# Fitting a helical minibinder to TRM112-like protein

The site considered here on multifunctional methyltransferase subunit TRM112-like protein mixes leucine, methionine and phenylalanine side chains with charged residues and loop backbone. A binder must cover the oily surfaces without stranding polar groups, which give up water when buried and need new partners in return.

Target sequence: MKLLTHNMLTSHVKGVTKGYPLIIKATEVKVNELDFNAQFVSRMIPKLEWPALVQAAEWLGQSQELPDTLIPDYENDEEFLRKVHRVLLEVEVIEGCLQCPESGREFPISKGVPNMLLNEGE

Starting binder, 70 residues: QSRKKSKAELKREAYERHLAMLLLILKKFKEKTKDFEGDKDEIIKKHVRDFYLDVAPIKLNIIAFLKELQ

Here is the predicted structure of the unmutated complex.
Amino acid sequence: MKLLTHNMLTSHVKGVTKGYPLIIKATEVKVNELDFNAQFVSRMIPKLEWPALVQAAEWLGQSQELPDTLIPDYENDEEFLRKVHRVLLEVEVIEGCLQCPESGREFPISKGVPNMLLNEGE
Amino acid sequence: QSRKKSKAELKREAYERHLAMLLLILKKFKEKTKDFEGDKDEIIKKHVRDFYLDVAPIKLNIIAFLKELQ
Repeated sequence: MKLLTHNMLTSHVKGVTKGYPLIIKATEVKVNELDFNAQFVSRMIPKLEWPALVQAAEWLGQSQELPDTLIPDYENDEEFLRKVHRVLLEVEVIEGCLQCPESGREFPISKGVPNMLLNEGE
Repeated sequence: QSRKKSKAELKREAYERHLAMLLLILKKFKEKTKDFEGDKDEIIKKHVRDFYLDVAPIKLNIIAFLKELQ
């Protein structure tokens, strides 16, 4: 699971209203190098829930890569865009779980894929 | 007020929440990728495709579950 995907996931457990972001409990993480494009990253940044991405980076031991708030003029800062590229696209959670922050419900991650299926009554 | 729902009703309600989550994921995916529609840059096209491929297995788990309802 890439952190771009994590940024769009929320808890759908019955009665949950504050199920975002999902807590990451990773047991296996890989970094896969990908070709960098500054325009992709810079245009994606305003579409992100930035605080959730920073929190996700912290859970994965990547907290030094990203500031708590977006820097001014980040579109022209290639070093910053490359840090976002690494965290957003290159870091992958292979094994672990995602946890609803309200209900505590855990969704397993296996082979990089979160299983978001609910049981009856959930 | 509903007092006690059957096992079948509880299962159906869980599936409906799961479908709502799928639709929300698809909406968010479209919103995040809209600005790249028709872009000719090969790296941008690859990243959009890779994002779809990261999301699509989540959708396939949902599809497999829906097939069990049939």

The binder lay across the site with two helices. Each design introduced swaps into the best binder so far, called the reference, and was compared with it. All structures and outcomes came from computational prediction, and none was measured.

## Lys7Ser/Ala14Leu

The Lys7Ser/Ala14Leu design may well bind far less tightly than the reference, according to the prediction. In the binder's first helix, Lys7 had rested against target Glu120, while Ala14 grazed target Asn119 and Glu120. Neither replacement held a steady contact, and the binder adopted a different pose. Lost charge or added bulk could have been responsible.

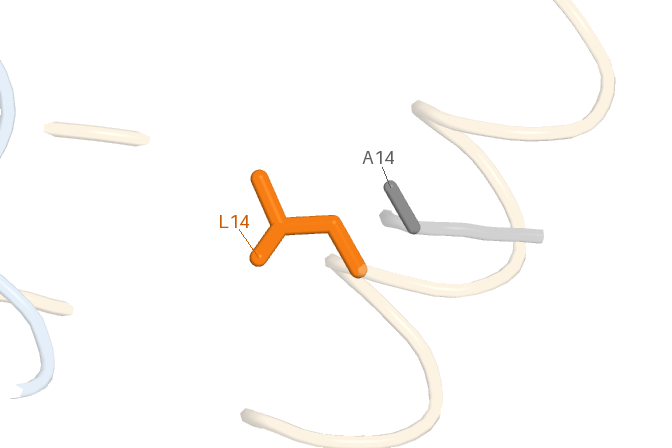
Ala14Leu, with the old binder overlaid on the new pose and no target residue near enough to draw; close-ups show old side chains in gray, new ones in orange and target residues in blue. Throughout, dashed lines are the polar contacts of just the one model drawn; the discussion ignores those that don't recur across predictions.

## Phe51His

Following Phe51His, the binder was predicted to hold the target much less tightly. Phe51, in the second helix, had nestled against target Leu4 and Met8. Histidine lost that packing and made only a backbone hydrogen bond to target Lys2 as the pose shifted. Its smaller, more polar ring probably suited the oily patch poorly.

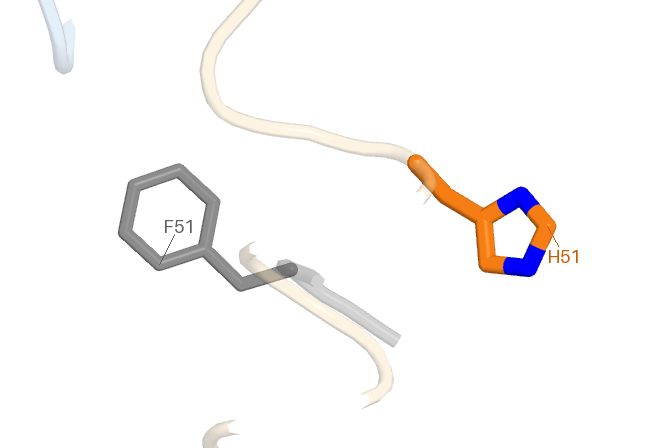
Phe51His, with the old binder overlaid on the new pose and no target residue within drawing range.

## Ile25Ser/Val55Leu

Ile25Ser/Val55Leu sharply lowered predicted affinity. Binder Ile25 had covered target Met8 and Leu9, while binder Val55 just brushed target Thr5. The variant could not be placed reliably, so its contacts were unknown. Serine may have left a hydrophobic surface uncovered, or leucine may have crowded the interface.

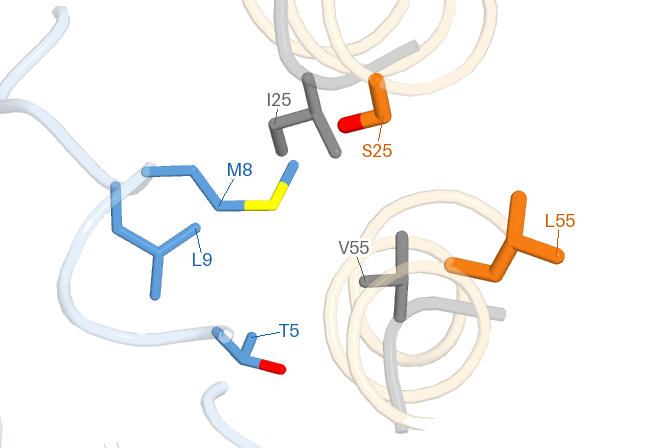
Ile25Ser/Val55Leu overlaid on the earlier pose, beside target Thr5, Met8 and Leu9.

## Lys11Leu/Phe29Tyr

As a result of Lys11Leu/Phe29Tyr, computed affinity fell steeply. Binder Lys11 had lain against target Glu120, and binder Phe29 had only skimmed target Met8. No dependable pose emerged. One swap removed a positive charge near an acid and the other added a hydroxyl near an oily patch, so either was a plausible cause.

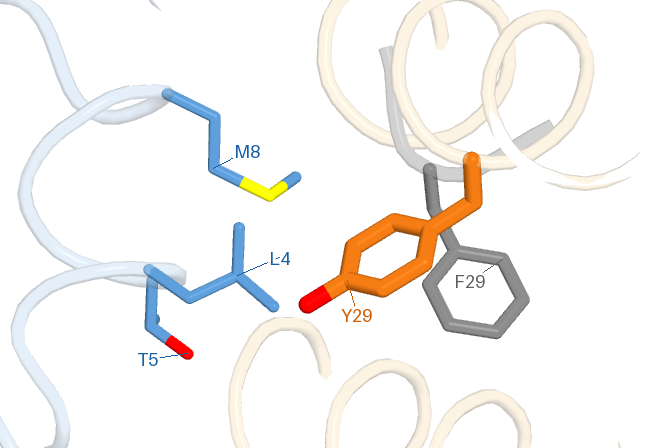
Phe29Tyr overlaid on the earlier pose, near target Leu4, Thr5 and Met8.

## Met21Gln/His47Asn

Here Met21Gln/His47Asn kept predicted binding about steady. Binder Gln21 retained methionine's contact with target His12 but lost Met116. In the second helix, His47 had touched target Leu34, Phe40 and Leu89 and hydrogen-bonded to the backbone of target Asp35; asparagine kept only Phe40. New contacts, including a salt bridge from binder Asp39 to target Arg43, may have compensated. The starting design remained the reference.

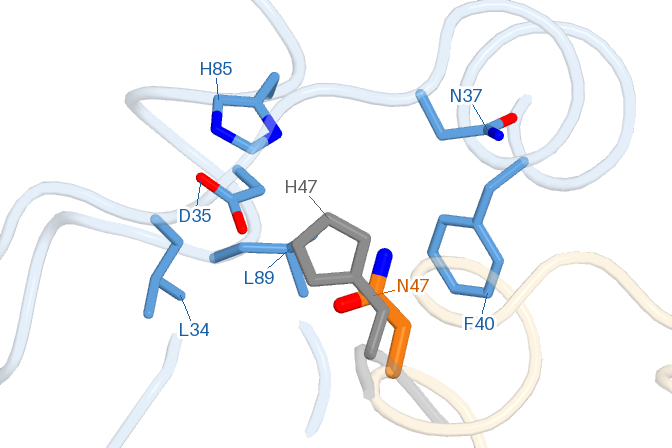
His47Asn among target Leu34, Asp35, Phe40 and Leu89.

## Lys7Pro/Lys28Glu

The Lys7Pro/Lys28Glu design was expected to bind far more weakly. Binder position 7 again lost target Glu120. Binder Lys28 had lain along target Met8 and hydrogen-bonded to its backbone, whereas Glu28 met target Phe40 in a different pose. Glutamate cannot donate that bond and proline can disturb a helix, but the pairing left their effects unresolved.

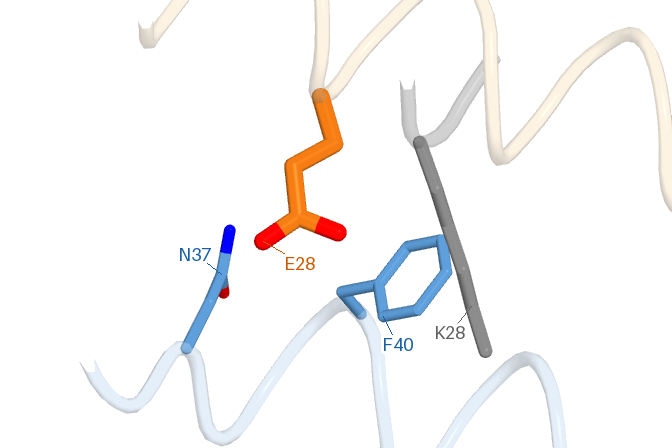
Lys28Glu near target Asn37 and Phe40, with the old binder overlaid on the new pose.

## His47Arg

After His47Arg, the modelled binder held the target about as tightly as the reference. Arginine lost target Leu89 but preserved the contacts with target Leu34 and Phe40 and the bond to the Asp35 backbone. Together with the asparagine result, this suggested that the position accepted varied polar side chains able to reach Phe40. The swap was not kept.

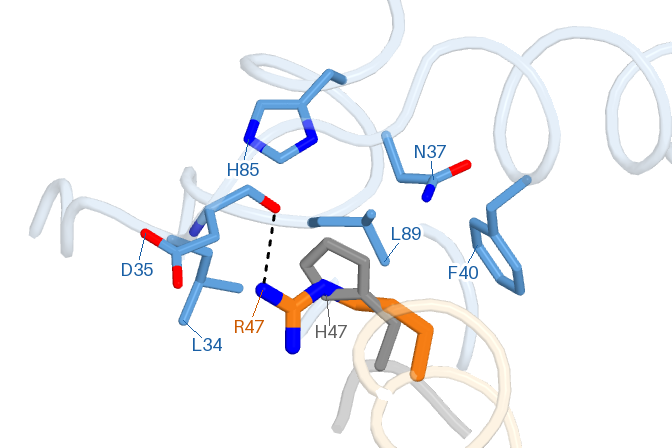
His47Arg beside target Leu34, Asp35, Phe40 and Leu89.

## Ala14Asp/Ile58Val

Ala14Asp/Ile58Val cut predicted affinity severely. Binder Asp14 only grazed target Asn119. In the second helix, Ile58 had fitted against target Leu9, Pro114 and Met116, while the shorter valine scarcely reached Val113 and Pro114. Lost reach may have mattered, as may a new negative charge near the target's acidic tail.

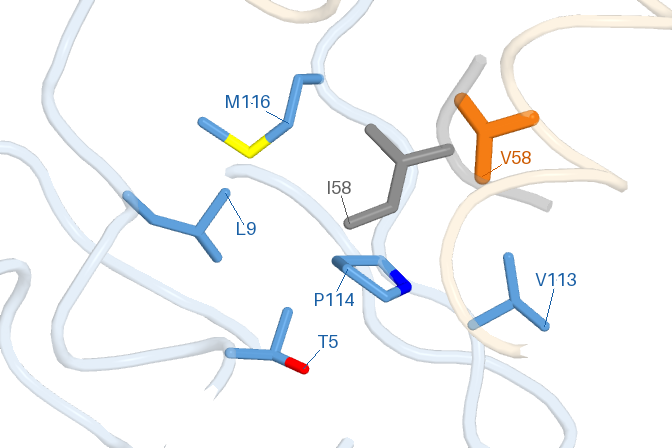
Ile58Val facing target Leu9, Val113, Pro114 and Met116.

## Lys32Met/Phe51Gln

With Lys32Met/Phe51Gln, computed affinity dropped a long way. Binder Met32 kept lysine's contacts with target Met8 and Lys47 and added Leu4 and Met44, but lost the hydrogen bond to the Lys47 backbone. Binder Gln51 made no lasting contact. Given the histidine result, losing Phe51 was the likelier cause, although this design did not isolate it.

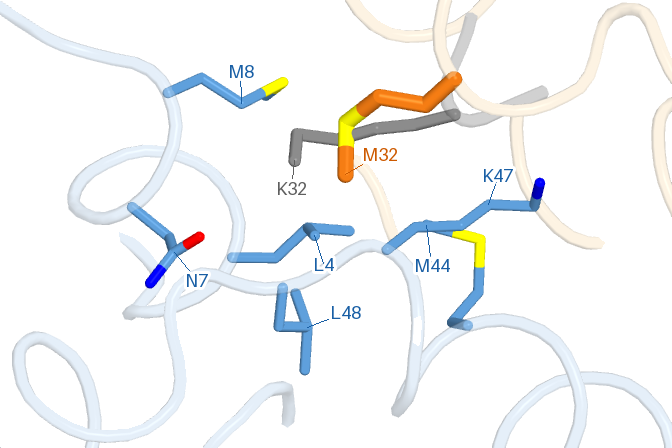
Lys32Met among target Leu4, Met8, Met44 and Lys47.

## Met21Gly

Met21Gly left predicted binding roughly level. Binder Met21 had spanned target His12 and Met116, whereas glycine only just met His12. The salt bridge from binder Asp39 to target Arg43 appeared again. Since an entire side chain could go, this contact apparently contributed little on balance. The reference stayed unchanged.

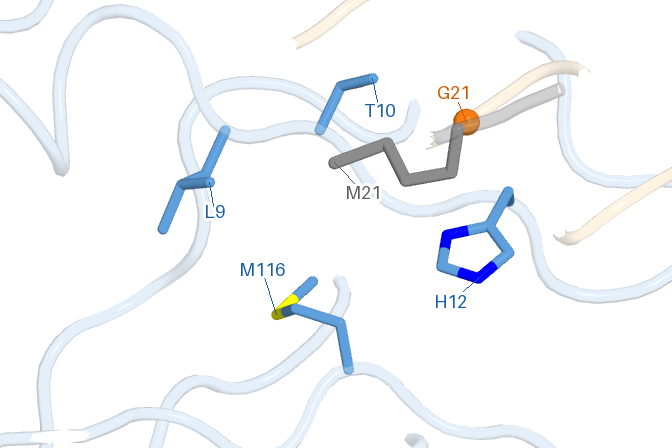
Met21Gly opposite target His12 and Met116.

## Phe51Tyr

Taken alone, Phe51Tyr was predicted to weaken binding greatly. Tyrosine still touched target Leu4 and Met8 and added Thr5, while binder Arg17 lost its hold on target Lys14 and Glu122. The local contacts did not explain so large a loss. One possibility was that this patch penalized even a single hydroxyl, consistent with the other polar replacements.

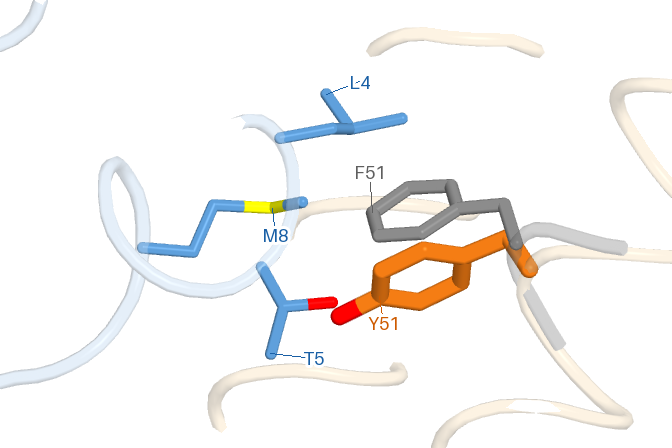
Phe51Tyr against target Leu4, Thr5 and Met8.

## Ala64Lys/Phe65Arg

Following Ala64Lys/Phe65Arg, late in the second helix, the binder was expected to bind more tightly. Position 64 had no stable target contact before or after, and Arg65 leaned on target Leu117 as phenylalanine had. Elsewhere, binder Ala14 reached target Leu118 and binder Asp35 formed a salt bridge with target Arg43. Added positive charge may have suited the target's acidic tail, though neither swap could be credited alone. This design became the reference.

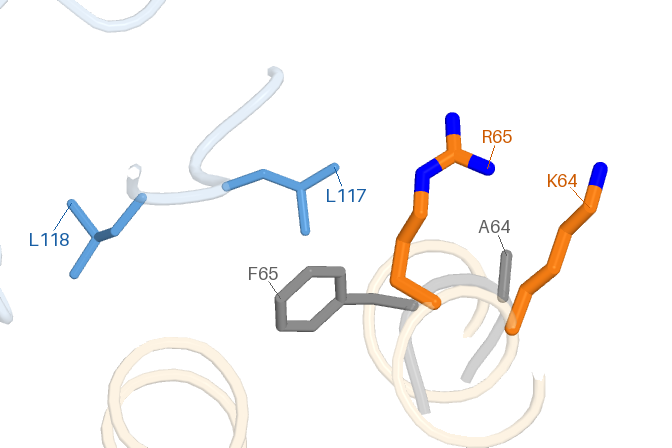
Ala64Lys/Phe65Arg near target Leu117 and Leu118.

## Phe36Leu

Phe36Leu left predicted affinity essentially unchanged. At the end of the binder's first helix, Phe36 had contacted target Phe40, Arg43, Met44 and Lys47. Leucine retained Phe40 and Arg43, and binder Thr33 picked up Lys47. A smaller hydrophobic group seemed sufficient, but phenylalanine stayed in the reference.

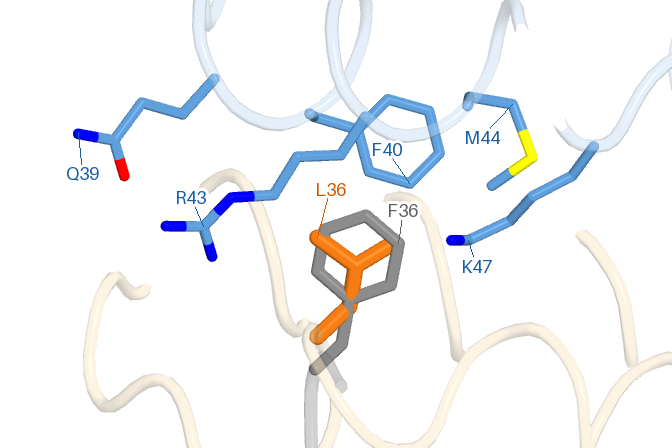
Phe36Leu beside target Phe40, Arg43, Met44 and Lys47.

## Leu22Gln/Asn61Asp

As a result of Leu22Gln/Asn61Asp, modelled affinity decreased. Binder position 22 traded a faint contact with target Leu9 for one with Met116. Binder Asn61 had sat against target Leu117, which aspartate hardly reached, and binder Phe51 lost target Thr5. Greater polarity beside these hydrophobic residues may have been costly, but the swaps were not tested separately.

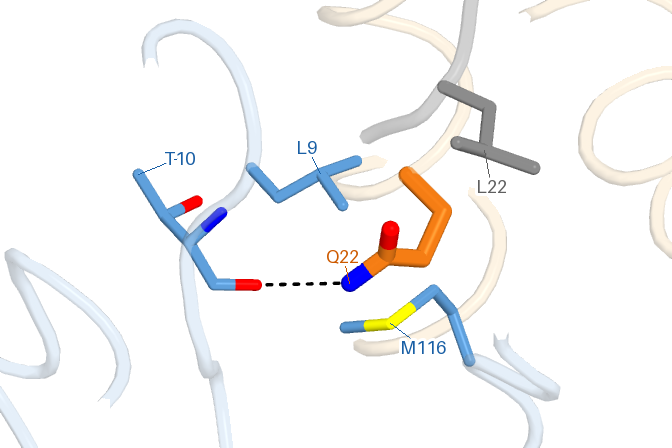
Leu22Gln near target Leu9, Thr10 and Met116.

## Phe51Asp

Here Phe51Asp drastically lowered predicted binding. In the reference, the ring covered target Leu4, Thr5 and Met8; with aspartate, no trustworthy pose was found. A short, charged side chain would cover little of this surface and be expensive to bury, extending the pattern seen with histidine, glutamine and tyrosine.

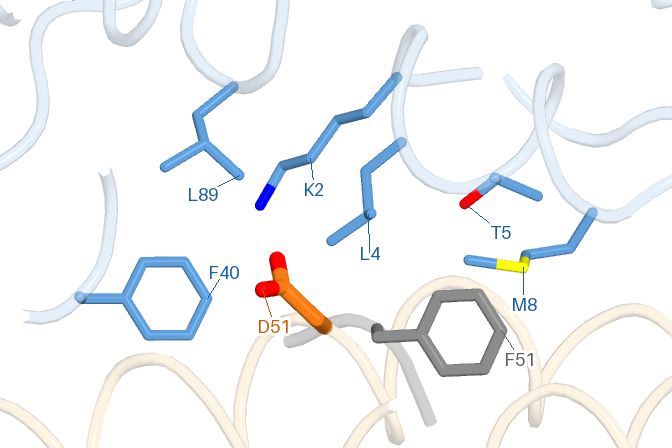
Phe51Asp with target Leu4, Thr5, Met8 and their neighbors.

## Val55Ile/Ile58Glu

The Val55Ile/Ile58Glu design was predicted to bind about as tightly as the reference. Binder Ile55, like valine, merely brushed target Thr5. Binder Glu58 gave up target Pro114 but kept Met116 and hydrogen-bonded to its backbone. Binder Asp54 exchanged its hydrogen bonds to target Lys2 and Thr5 for a salt bridge with Lys2. Reaching Met116, which Val58 had not done, may have mattered more than being hydrophobic. Neither swap was carried forward.

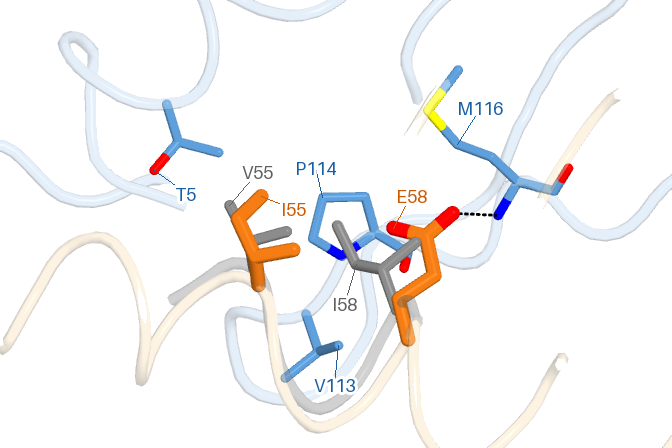
Val55Ile/Ile58Glu beside target Thr5, Pro114 and Met116.

## Glu16Asp/Asp39Glu

After Glu16Asp/Asp39Glu, the binder was computed to hold the target more tightly. Position 16 had no steady target contact in either form. In the loop between the binder's helices, Glu39 preserved aspartate's salt bridge to target Arg43. Binder His18 regained target Leu117, and binder Asp54 settled against target Lys2. The longer acid may have eased the bridge's geometry, but the contacts did not single out a cause. Both swaps entered the reference.

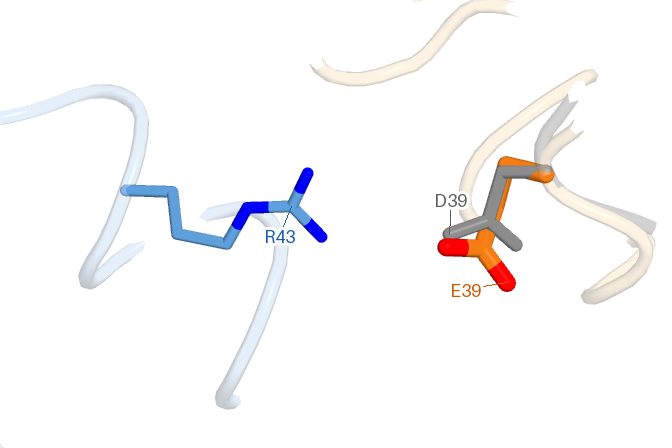
Asp39Glu facing target Arg43.

## Leu19Lys

Leu19Lys raised predicted affinity. Neither side chain at this first-helix position made a lasting target contact, so the effect was presumably indirect. Nearby, binder His18 gained a hydrogen bond to the backbone of target Leu118, and binder Ala14 moved from Leu118 to Glu120. Lysine may have adjusted the helix or complemented the target's acidic tail. The swap was kept.

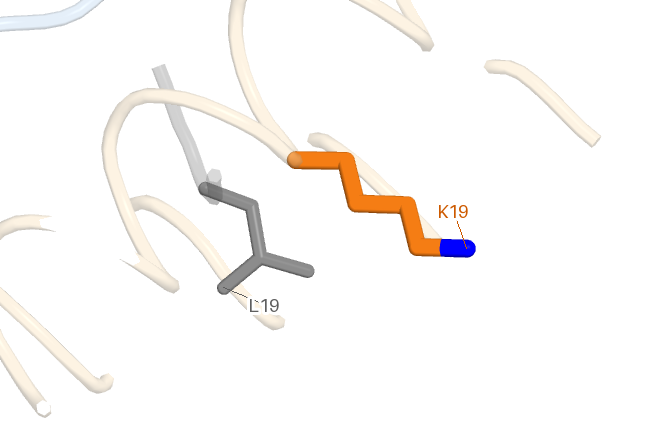
Leu19Lys, with no target residue close enough to be shown.

## The resulting binder

The best design carried Glu16Asp/Leu19Lys/Asp39Glu/Ala64Lys/Phe65Arg. It was predicted to bind far more tightly than the start, with a confidently modelled interface.

Final sequence: QSRKKSKAELKREAYDRHKAMLLLILKKFKEKTKDFEGEKDEIIKKHVRDFYLDVAPIKLNIIKRLKELQ

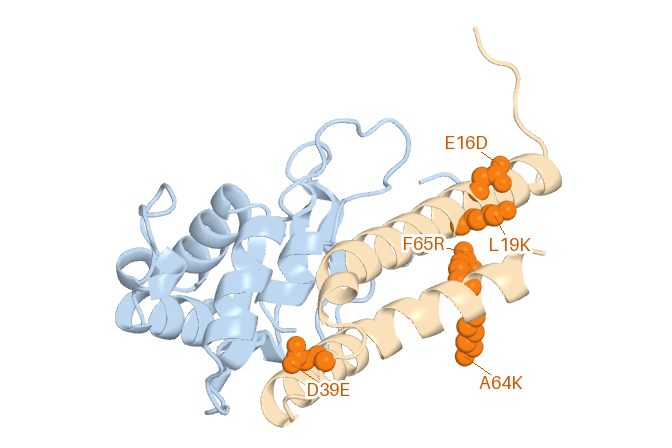
The whole final complex, with the target in pale blue, the binder in pale orange and the changed side chains as orange spheres.

## What this target wants from a binder

The predictions favored a hydrophobic center, above all binder Phe51 against target Leu4, Thr5 and Met8. Every replacement tried there was more polar, and every design carrying one fared far worse. Binder Ile25 on target Met8 and Leu9 also seemed worth preserving, though it was changed only in a pair.

Around that center, the models accepted phenylalanine or leucine at binder position 36 and several polar residues at 47, all touching target Phe40. Position 58 tolerated isoleucine or, in a paired swap, glutamate, while position 21 needed no side chain at all.

At the edges, the favored design placed binder Asp35 by target Lys47, binder Glu39 by target Arg43, and binder Asp54 in hydrogen bonds with target Lys2 and Thr5. Binder His18 and Arg65 both lay against target Leu117 and bonded to the Leu118 backbone. Lysines at binder positions 19 and 64 accompanied predicted gains without steady contacts of their own.

The predictions argued most firmly against polarity at binder position 51. On weaker evidence from paired swaps, they also discouraged removing binder Lys7, Lys11 or Lys28, enlarging Ala14, shortening Ile58, or combining Gln22 with Asp61.